The target is an ankyrin repeat domain-containing protein from Gammaproteobacteria.

Target sequence: MADRHPPPPGSPSAELIHACVEGSLFGALQALRQGANPNAWRLNEGPALHSALAWPRIVEALLQAGAHPQERNHWCERPLEKLAADYQLSDDADERSRLEQTALLLLRLGGNPHRGSPFWNTPSLKAAMPHVVATVEAEQRAVHLEHAWAARGSVSAKRARL

Starting minibinder sequence: SVKRFKKEGRSLLDDSIRESPGSEKVLDTALRIGLAVGALEAANPGATLSELKAAVKREVDRAKADLDDDDGDEDEAVLTLAAEVEELIA

Here is the predicted structure of the unmutated complex.
């Protein structure tokens, strides 16, 4: 079970959450180096990952440290679901671009783009940023074909030995 | 506009949750408000801003009615949330 209690003030995990909220990559990396829990919960909001969504490099650092990419927050939103809400409600082009970058990272880890949320009638990521979802689906299709050809090549090499 | 209302409403609910750590009543009230808006829009895609505000008002009134005695600090937190939401929907 995820630990939903906030970390002690001044702890590395508390510093990690602060860095996620402020968008400080240096602060996030330093906190992680000091042993911060990448799955630490922000008081009454959920995992650190949900606070970092506008900051793709922090998201990447959290994921590399073992953050769970599909855990739900207090609103029962998975990271991609909250990301769609943040994107729909943002009027800042730079923020929207950063959210698109984060969407790529989470989709490549198997996040589901087809779920919306009944909370505030949040659209699915597919509906909110169809171009980003299409890009990843094309990548996944290409990878599937490469694996199929590699498996055929492996079978051929085995038969040649016989 | 509906987009601005939803943006301001979500921000208000997030702030209230941060200010009332551990309050199940504040969390439940905030969740019900967002779910009421979601349910109305899902059932009636043409719902007006006035109809969305009315749905929020009903949830605020329900939350105030459910306050009945057991934790003065938590009840005060719910009343603070309710007042802020009532300003938003005024």
């Amino acid at each position: 079970m995820a630990d939903r209690h906030p970390p002690p003030p001044g702890s590395p995990s508390a510093e990690l959450i602060h860095a996620c909220v402020e968008g400080s990559l240096f602060g996030a990396l330093q906190a992680l180096r000091q042993g911060a829990n990448p799955n630490a919960w922000r008081l009454n909001e959920g995992p650190a990952l949900h606070s970092a969504l506008a900051w793709p490099r922090i998201v990447e650092a959290l994921l590399q440290a073992g953050a769970h990419p599909q855990e739900r927050n207090h609103w029962c939103e998975r990271p991609l679901e909250k990301l769609a809400a943040d994107y729909q409600l943002s009027d800042d082009a730079d923020e929207r671009s950063r959210l698109e970058q984060t969407a790529l990272l989470l989709l490549r880890l198997g996040g589901n783009p087809h779920r919306g949320s009944p909370f505030w009638n949040t659209p699915s990521l597919k509906a909110a940023m169809p171009h980003v979802v299409a890009t990843v689906e094309a990548e996944q299709r290409a990878v599937h074909l490469e694996h199929a050809w590699a498996a055929r090549g492996s079978v051929s090499a085995k038969r040649a030995r016989l | 506009s509906v987009k601005r209302f939803k943006k301001e409403g979500r921000s208000l609910l997030d702030d209230s949750i941060r200010e009332s750590p551990g309050s199940e009543k504040v969390l439940d009230t905030a969740l019900r408000i967002g779910l009421a808006v979601g349910a109305l829009e899902a059932a009636n895609p043409g719902a007006t801003l006035s109809e969305l505000k009315a749905a929020v008002k009903r949830e605020v009134d329900r939350a105030k009615a459910d306050l009945d005695d057991d934790d003065g600090d938590e009840d005060e937190a719910v009343l603070t949330l309710a007042a802020e939401v009532e300003e938003l929907i005024a």

All structures and binding outcomes here are computed predictions, not measurements.

Q: The starting design serves as the template, the best design so far. Its L27, in helix 2, packs against the target's H74 and W75. What does the substitution L27R do?

A: Predicted affinity decreases, and the template stays. The arginine finds no lasting contact with the target, and binder R10 stops packing on target W120. A long, charged side chain is probably a poor replacement for leucine beside these aromatic rings.

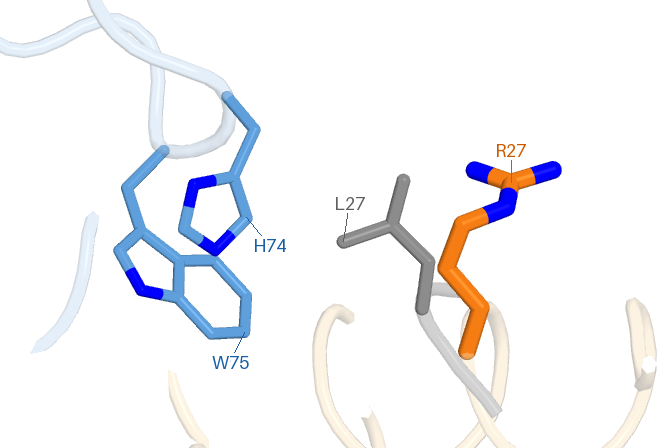
L27R with target H74 and W75, showing the old side chain in gray, the new one in orange and target residues in blue. Only one of the repeated predictions is pictured each time, with dashes for its possible hydrogen bonds; the discussion ignores those that don't recur across predictions.

Q: Binder E41, also in helix 2, packs on target N121 and hydrogen-bonds to it. How does E41Q fare?

A: Computed binding goes down, so E41 is kept. Glutamine still rests on N121 but loses the hydrogen bond, while binder L27 and I33 come away from target W75 and W120, respectively. The two side chains are similar in size, which suggests that the negative charge matters.

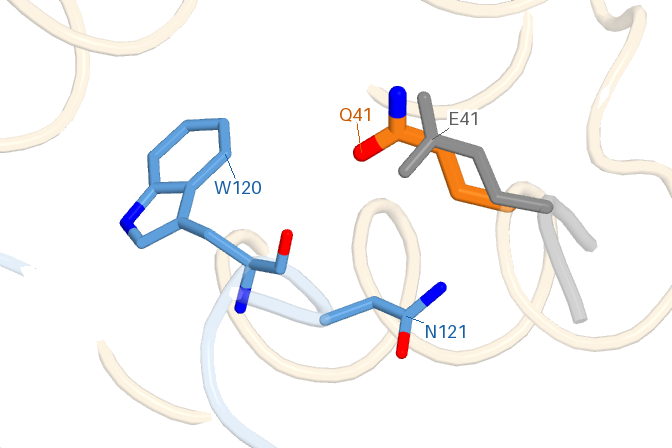
E41Q with target W120 and N121.

Q: In helix 1, binder D14 hydrogen-bonds to target W75 and lies near the like-charged target E45. What follows from D14E?

A: The variant is less likely to bind, by the model, and is set aside. Glutamate packs on W75 without the hydrogen bond, and binder E41 loses its bond to target N121. The extra methylene may carry the carboxylate past the spot where it can pair with the tryptophan.

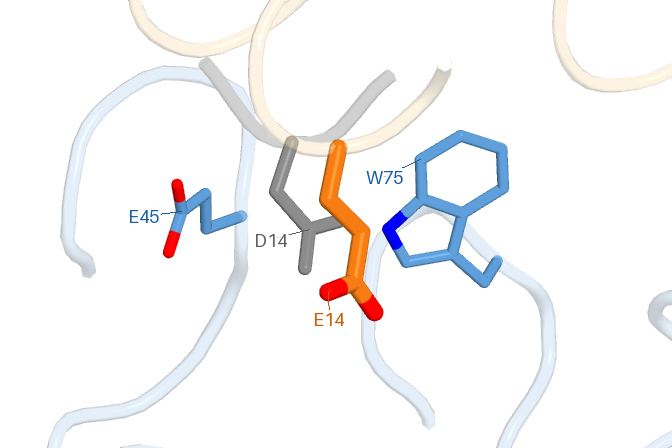
D14E with target E45 and W75.

Q: Binder G9, in helix 1, only grazes target W120. What happens with G9L?

A: Predicted affinity increases, and this variant becomes the template. Leucine packs on W120, and binder R10 and D14 pick up packing on target W75 and N44, respectively, although some contacts elsewhere fall away. The likely benefit is a nonpolar side chain covering the indole ring where glycine offers none; leucine also suits a helix better.

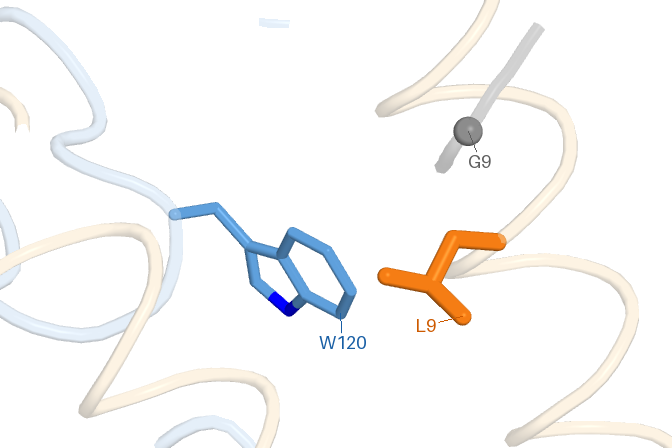
G9L with target W120.

Q: One helical turn along, binder L13 packs on both W75 and W120 of the target. What is the effect of L13Y?

A: Computed binding drops sharply, and L13 stays. The model cannot place the variant on the target with confidence, so its contacts are unknown. A rigid ring with a polar tip may be too much for the space between the tryptophans.

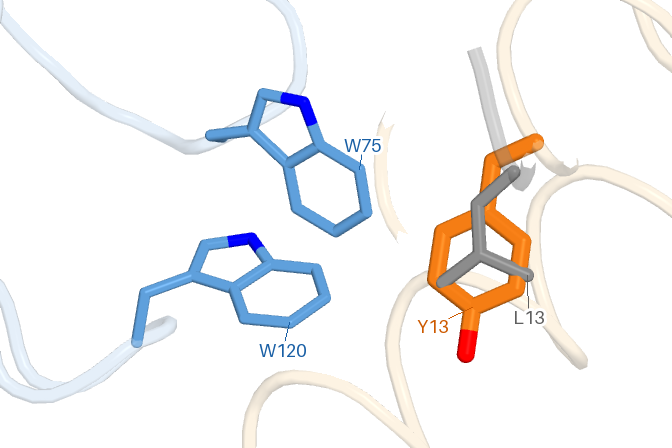
L13Y overlaid on the template's pose, with target W75 and W120.

Q: In this template, binder D14 packs on target N44 and hydrogen-bonds to target W75. How does D14V compare?

A: This variant is far less likely to bind, by the model, and is dropped. No reliable bound arrangement emerges. Valine's side chain cannot form a hydrogen bond, and its branching is unfavorable in a helix; either could contribute.

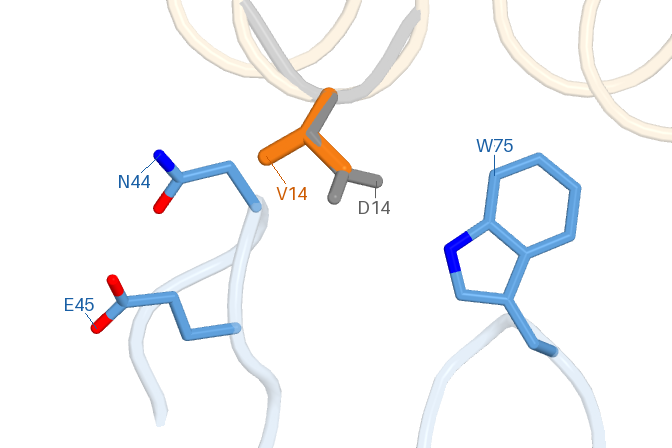
D14V overlaid on the template's pose, with target N44, E45 and W75.

Q: Histidine is a polar alternative for the same binder aspartate, with its contacts to target N44 and W75. What does D14H do?

A: There is a large decrease in predicted affinity, so D14 remains. The placement on the target is again uncertain. Taken together, the glutamate, valine and histidine variants suggest that this site needs aspartate's particular combination of short reach and hydrogen-bond acceptance.

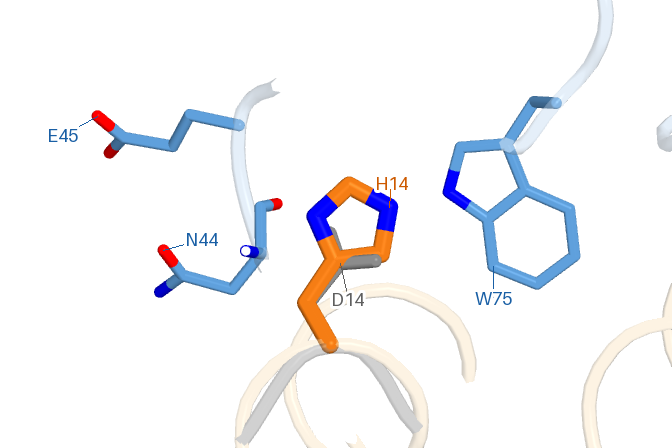
D14H overlaid on the template's pose, with target N44, E45 and W75.

Q: Binder L31, in helix 2, lies against target W75 and F119. What comes of L31M?

A: Computed binding is essentially unchanged, and the template keeps its leucine. Methionine touches the same aromatic residues, and binder K6 adds packing on target L89. A flexible, nonpolar side chain of similar size can apparently do leucine's job here.

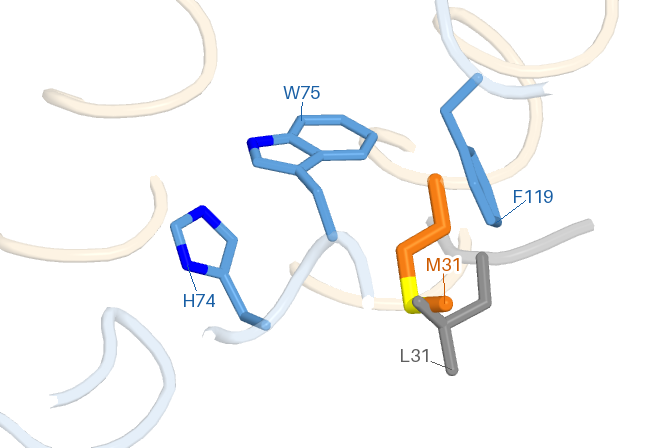
L31M with target H74, W75 and F119.

Q: Binder L9 now packs on target W120. How does the model judge L9Y?

A: Predicted affinity decreases steeply, and L9 is retained. The model settles on no convincing complex. With leucine favored over both glycine and tyrosine, the space beside W120 seems to suit a medium-sized aliphatic group, and a phenol ring may overfill it.

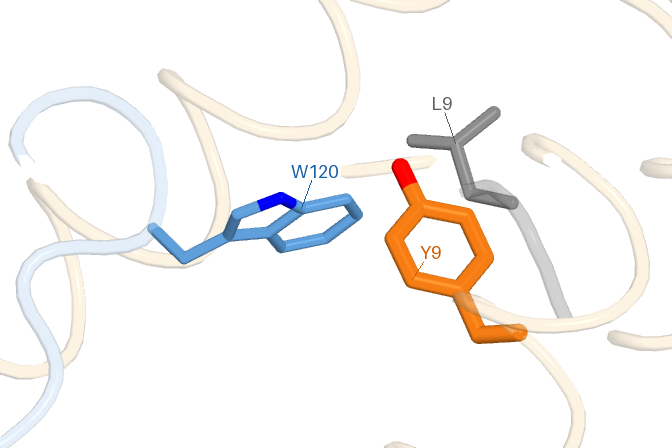
L9Y with target W120.

Q: At this stage, binder E41 packs on target N121 without the earlier hydrogen bond. What is the result of E41N?

A: Computed binding goes down, leaving the template as it is. Asparagine hydrogen-bonds to the backbone of target W120, but binder K6 loses its own bond to that backbone, and binder R10 leaves target W75 and sits near the like-charged target K82. The shorter, neutral side chain seems to shift the interface at a net cost.

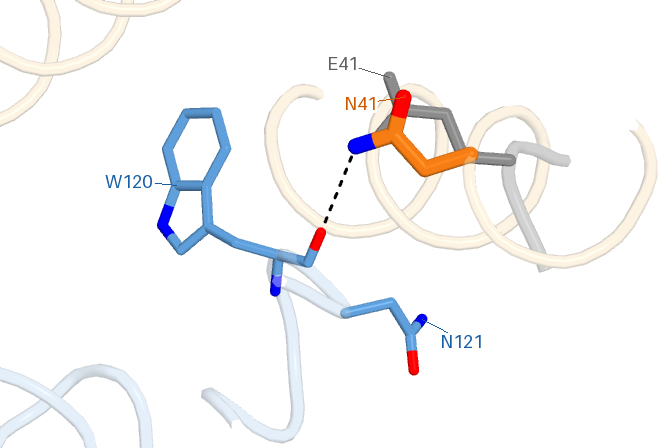
E41N with target W120 and N121.

Q: Binder L27 packs on target H74 in the current template. What happens with L27N?

A: By the model, the variant is much less likely to bind, and it is discarded. Asparagine makes no persistent target contact. Further along helix 2, binder G34 loses its backbone hydrogen bond to target W120, and binder L35 and E41 lose their packing on target P118 and N121. As with arginine, a polar residue here may unsettle how the helix sits.

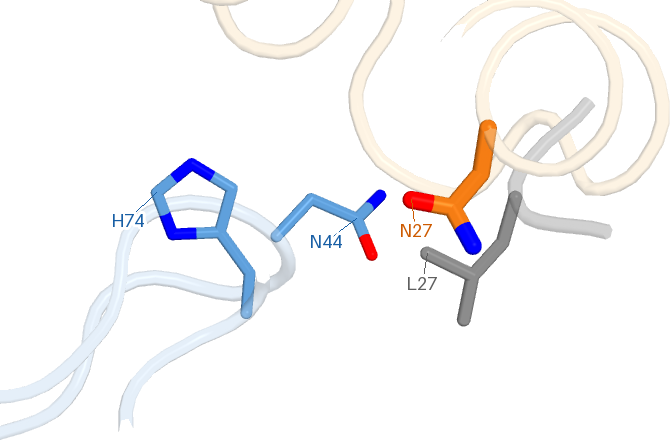
L27N with target N44 and H74.

Q: E41R reverses the charge of the binder residue that packs on target N121. How does it fare?

A: Predicted affinity decreases, and E41 stays. Arginine still packs on N121, while binder D14 loses touch with target N44. The contacts explain little, but every replacement tried here removes a negative charge, which may be the common cause.

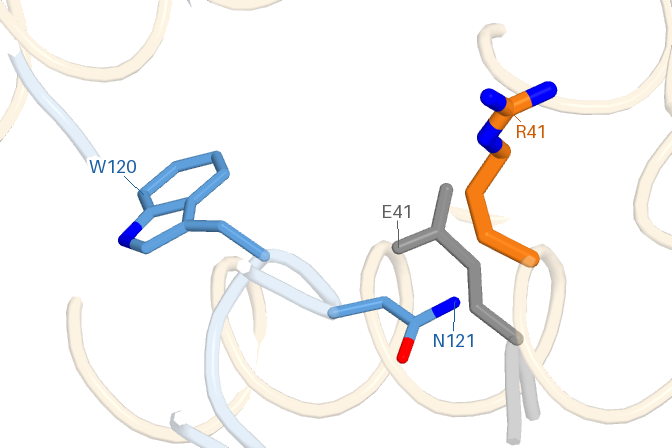
E41R with target W120 and N121.

Q: L31I swaps the binder leucine touching target W75 and F119 for its isomer. What is the outcome?

A: Computed binding goes down a long way, so the substitution is not kept. Isoleucine holds on to F119 but loses W75. Since methionine is tolerated and touches both, the likely problem is shape: isoleucine branches next to the backbone, placing its bulk differently.

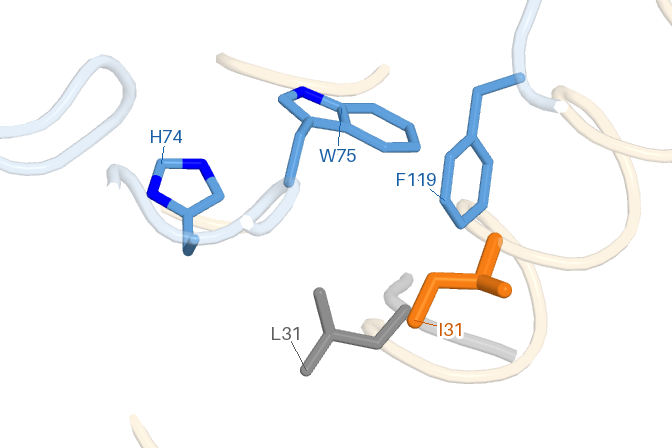
L31I with target H74, W75 and F119.

Q: Binder L88, in helix 4, has no consistent contact with the target. What does L88F do?

A: The variant is more likely to bind, by the model, and takes over as the template. Phenylalanine does not engage the target either. Elsewhere, binder I17 gains a backbone hydrogen bond to target N44, while binder D14 stops packing on that residue. The effect is presumably indirect, perhaps through the binder's own packing.

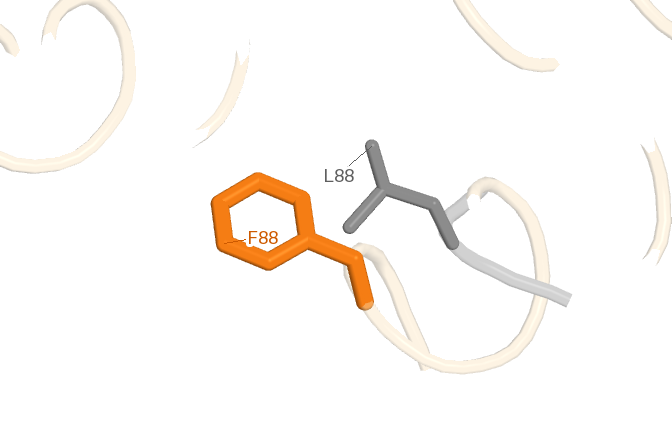
L88F, with no target residue near enough to be drawn.

Q: Binder L35, in helix 2, packs on target P118 and F119. What follows from L35V?

A: A large drop in computed binding keeps L35 in place. Valine reaches F119 but not P118. Binder G34 and V37 lose their backbone hydrogen bond and packing, respectively, with target W120, and binder I17 loses its bond to target N44. The shorter, branched side chain probably fails to seat helix 2 against this target loop.

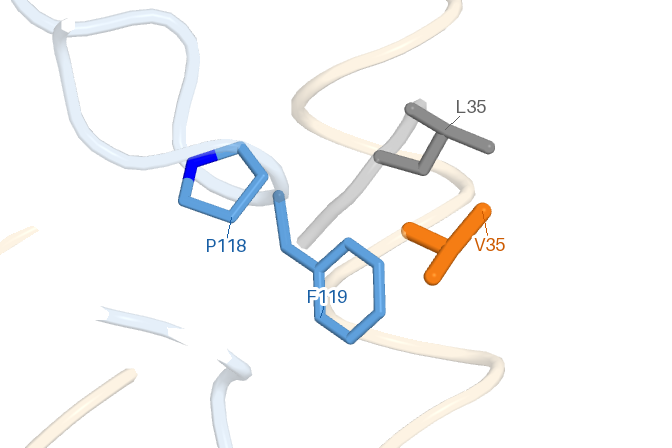
L35V with target P118 and F119.

Q: With F88 in the template, binder E41 still packs on target N121. How does E41N fare in this setting?

A: Predicted affinity decreases, this time by a wide margin, and the template is unchanged. Asparagine only brushes N121. Binder K3 loses its salt bridge to target D91, binder K6 its packing on target W120, and binder I17 its bond to target N44. The same substitution thus gives different contacts in a different template, though glutamate is favored in both.

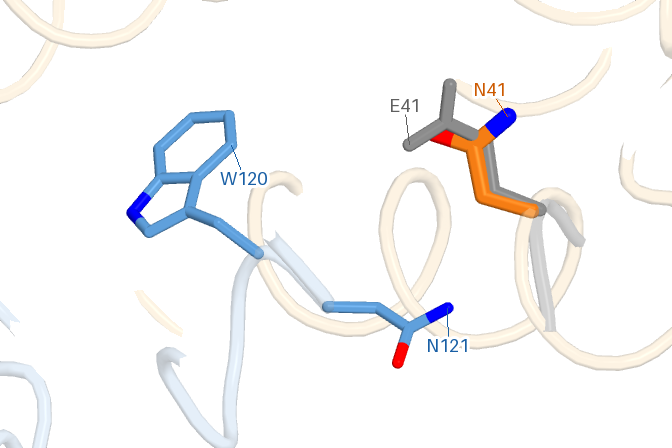
E41N with the template overlaid on the variant's pose, showing target W120 and N121.

Q: Binder R18, in the loop after helix 1, packs on target L43 and E45, forms a salt bridge with E45 and lies near the like-charged target R42. What is the effect of R18P?

A: Computed binding goes up, and the substitution is carried forward. Proline makes only glancing contact with target L43 and N44, but binder I17 now packs on L43, and binder D14 no longer sits near the like-charged E45. Relief of charge repulsion and a stiffer loop may together outweigh the lost salt bridge.

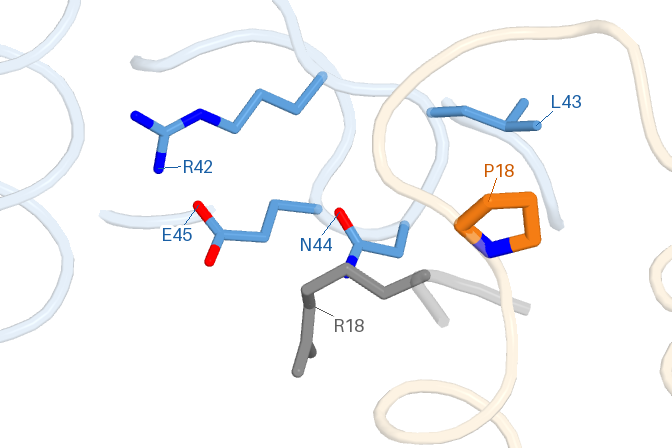
R18P with target R42, L43, N44 and E45.

The best design overall combines G9L, L88F and R18P. It is far more likely to bind than the starting design, by the model, and its interface is predicted with confidence.

Final sequence: SVKRFKKELRSLLDDSIPESPGSEKVLDTALRIGLAVGALEAANPGATLSELKAAVKREVDRAKADLDDDDGDEDEAVLTLAAEVEEFIA

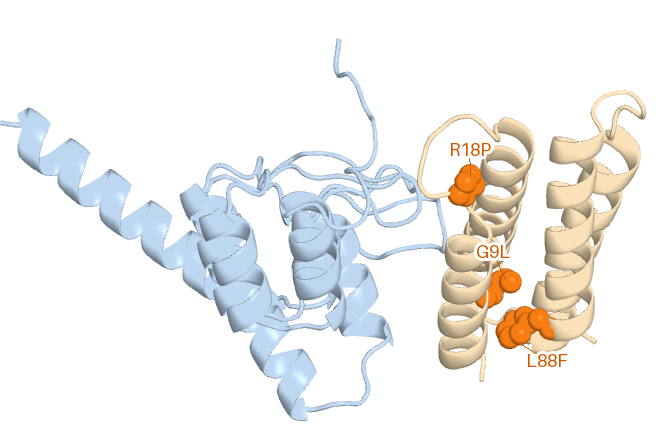
The final complex, with the target in pale blue, the binder in pale orange and the side chains that differ from the start as orange spheres.

The predictions favor a binder that covers the target's W75, F119 and W120, along with P118, using well-fitted nonpolar side chains. That means leucine at binder positions 9, 13 and 35, and leucine or methionine at 31. Leucine is also preferred at 27, although it has no steady target contact in the final design.

Around this patch, the model favors aspartate at binder position 14, hydrogen-bonding to target H74 and W75, and glutamate at 41, against target N121. Binder G34 pairs with the backbone of target W120, and binder K3 and R10 form salt bridges with target D91 and E77, though these positions are not tested by substitution. Proline at binder position 18 and phenylalanine at 88 appear to help indirectly.

The predictions argue against tyrosine at binder positions 9 and 13, arginine or asparagine at 27, and side chains that branch next to the backbone at 31 and 35. Even conservative changes to D14 or E41 lower predicted affinity.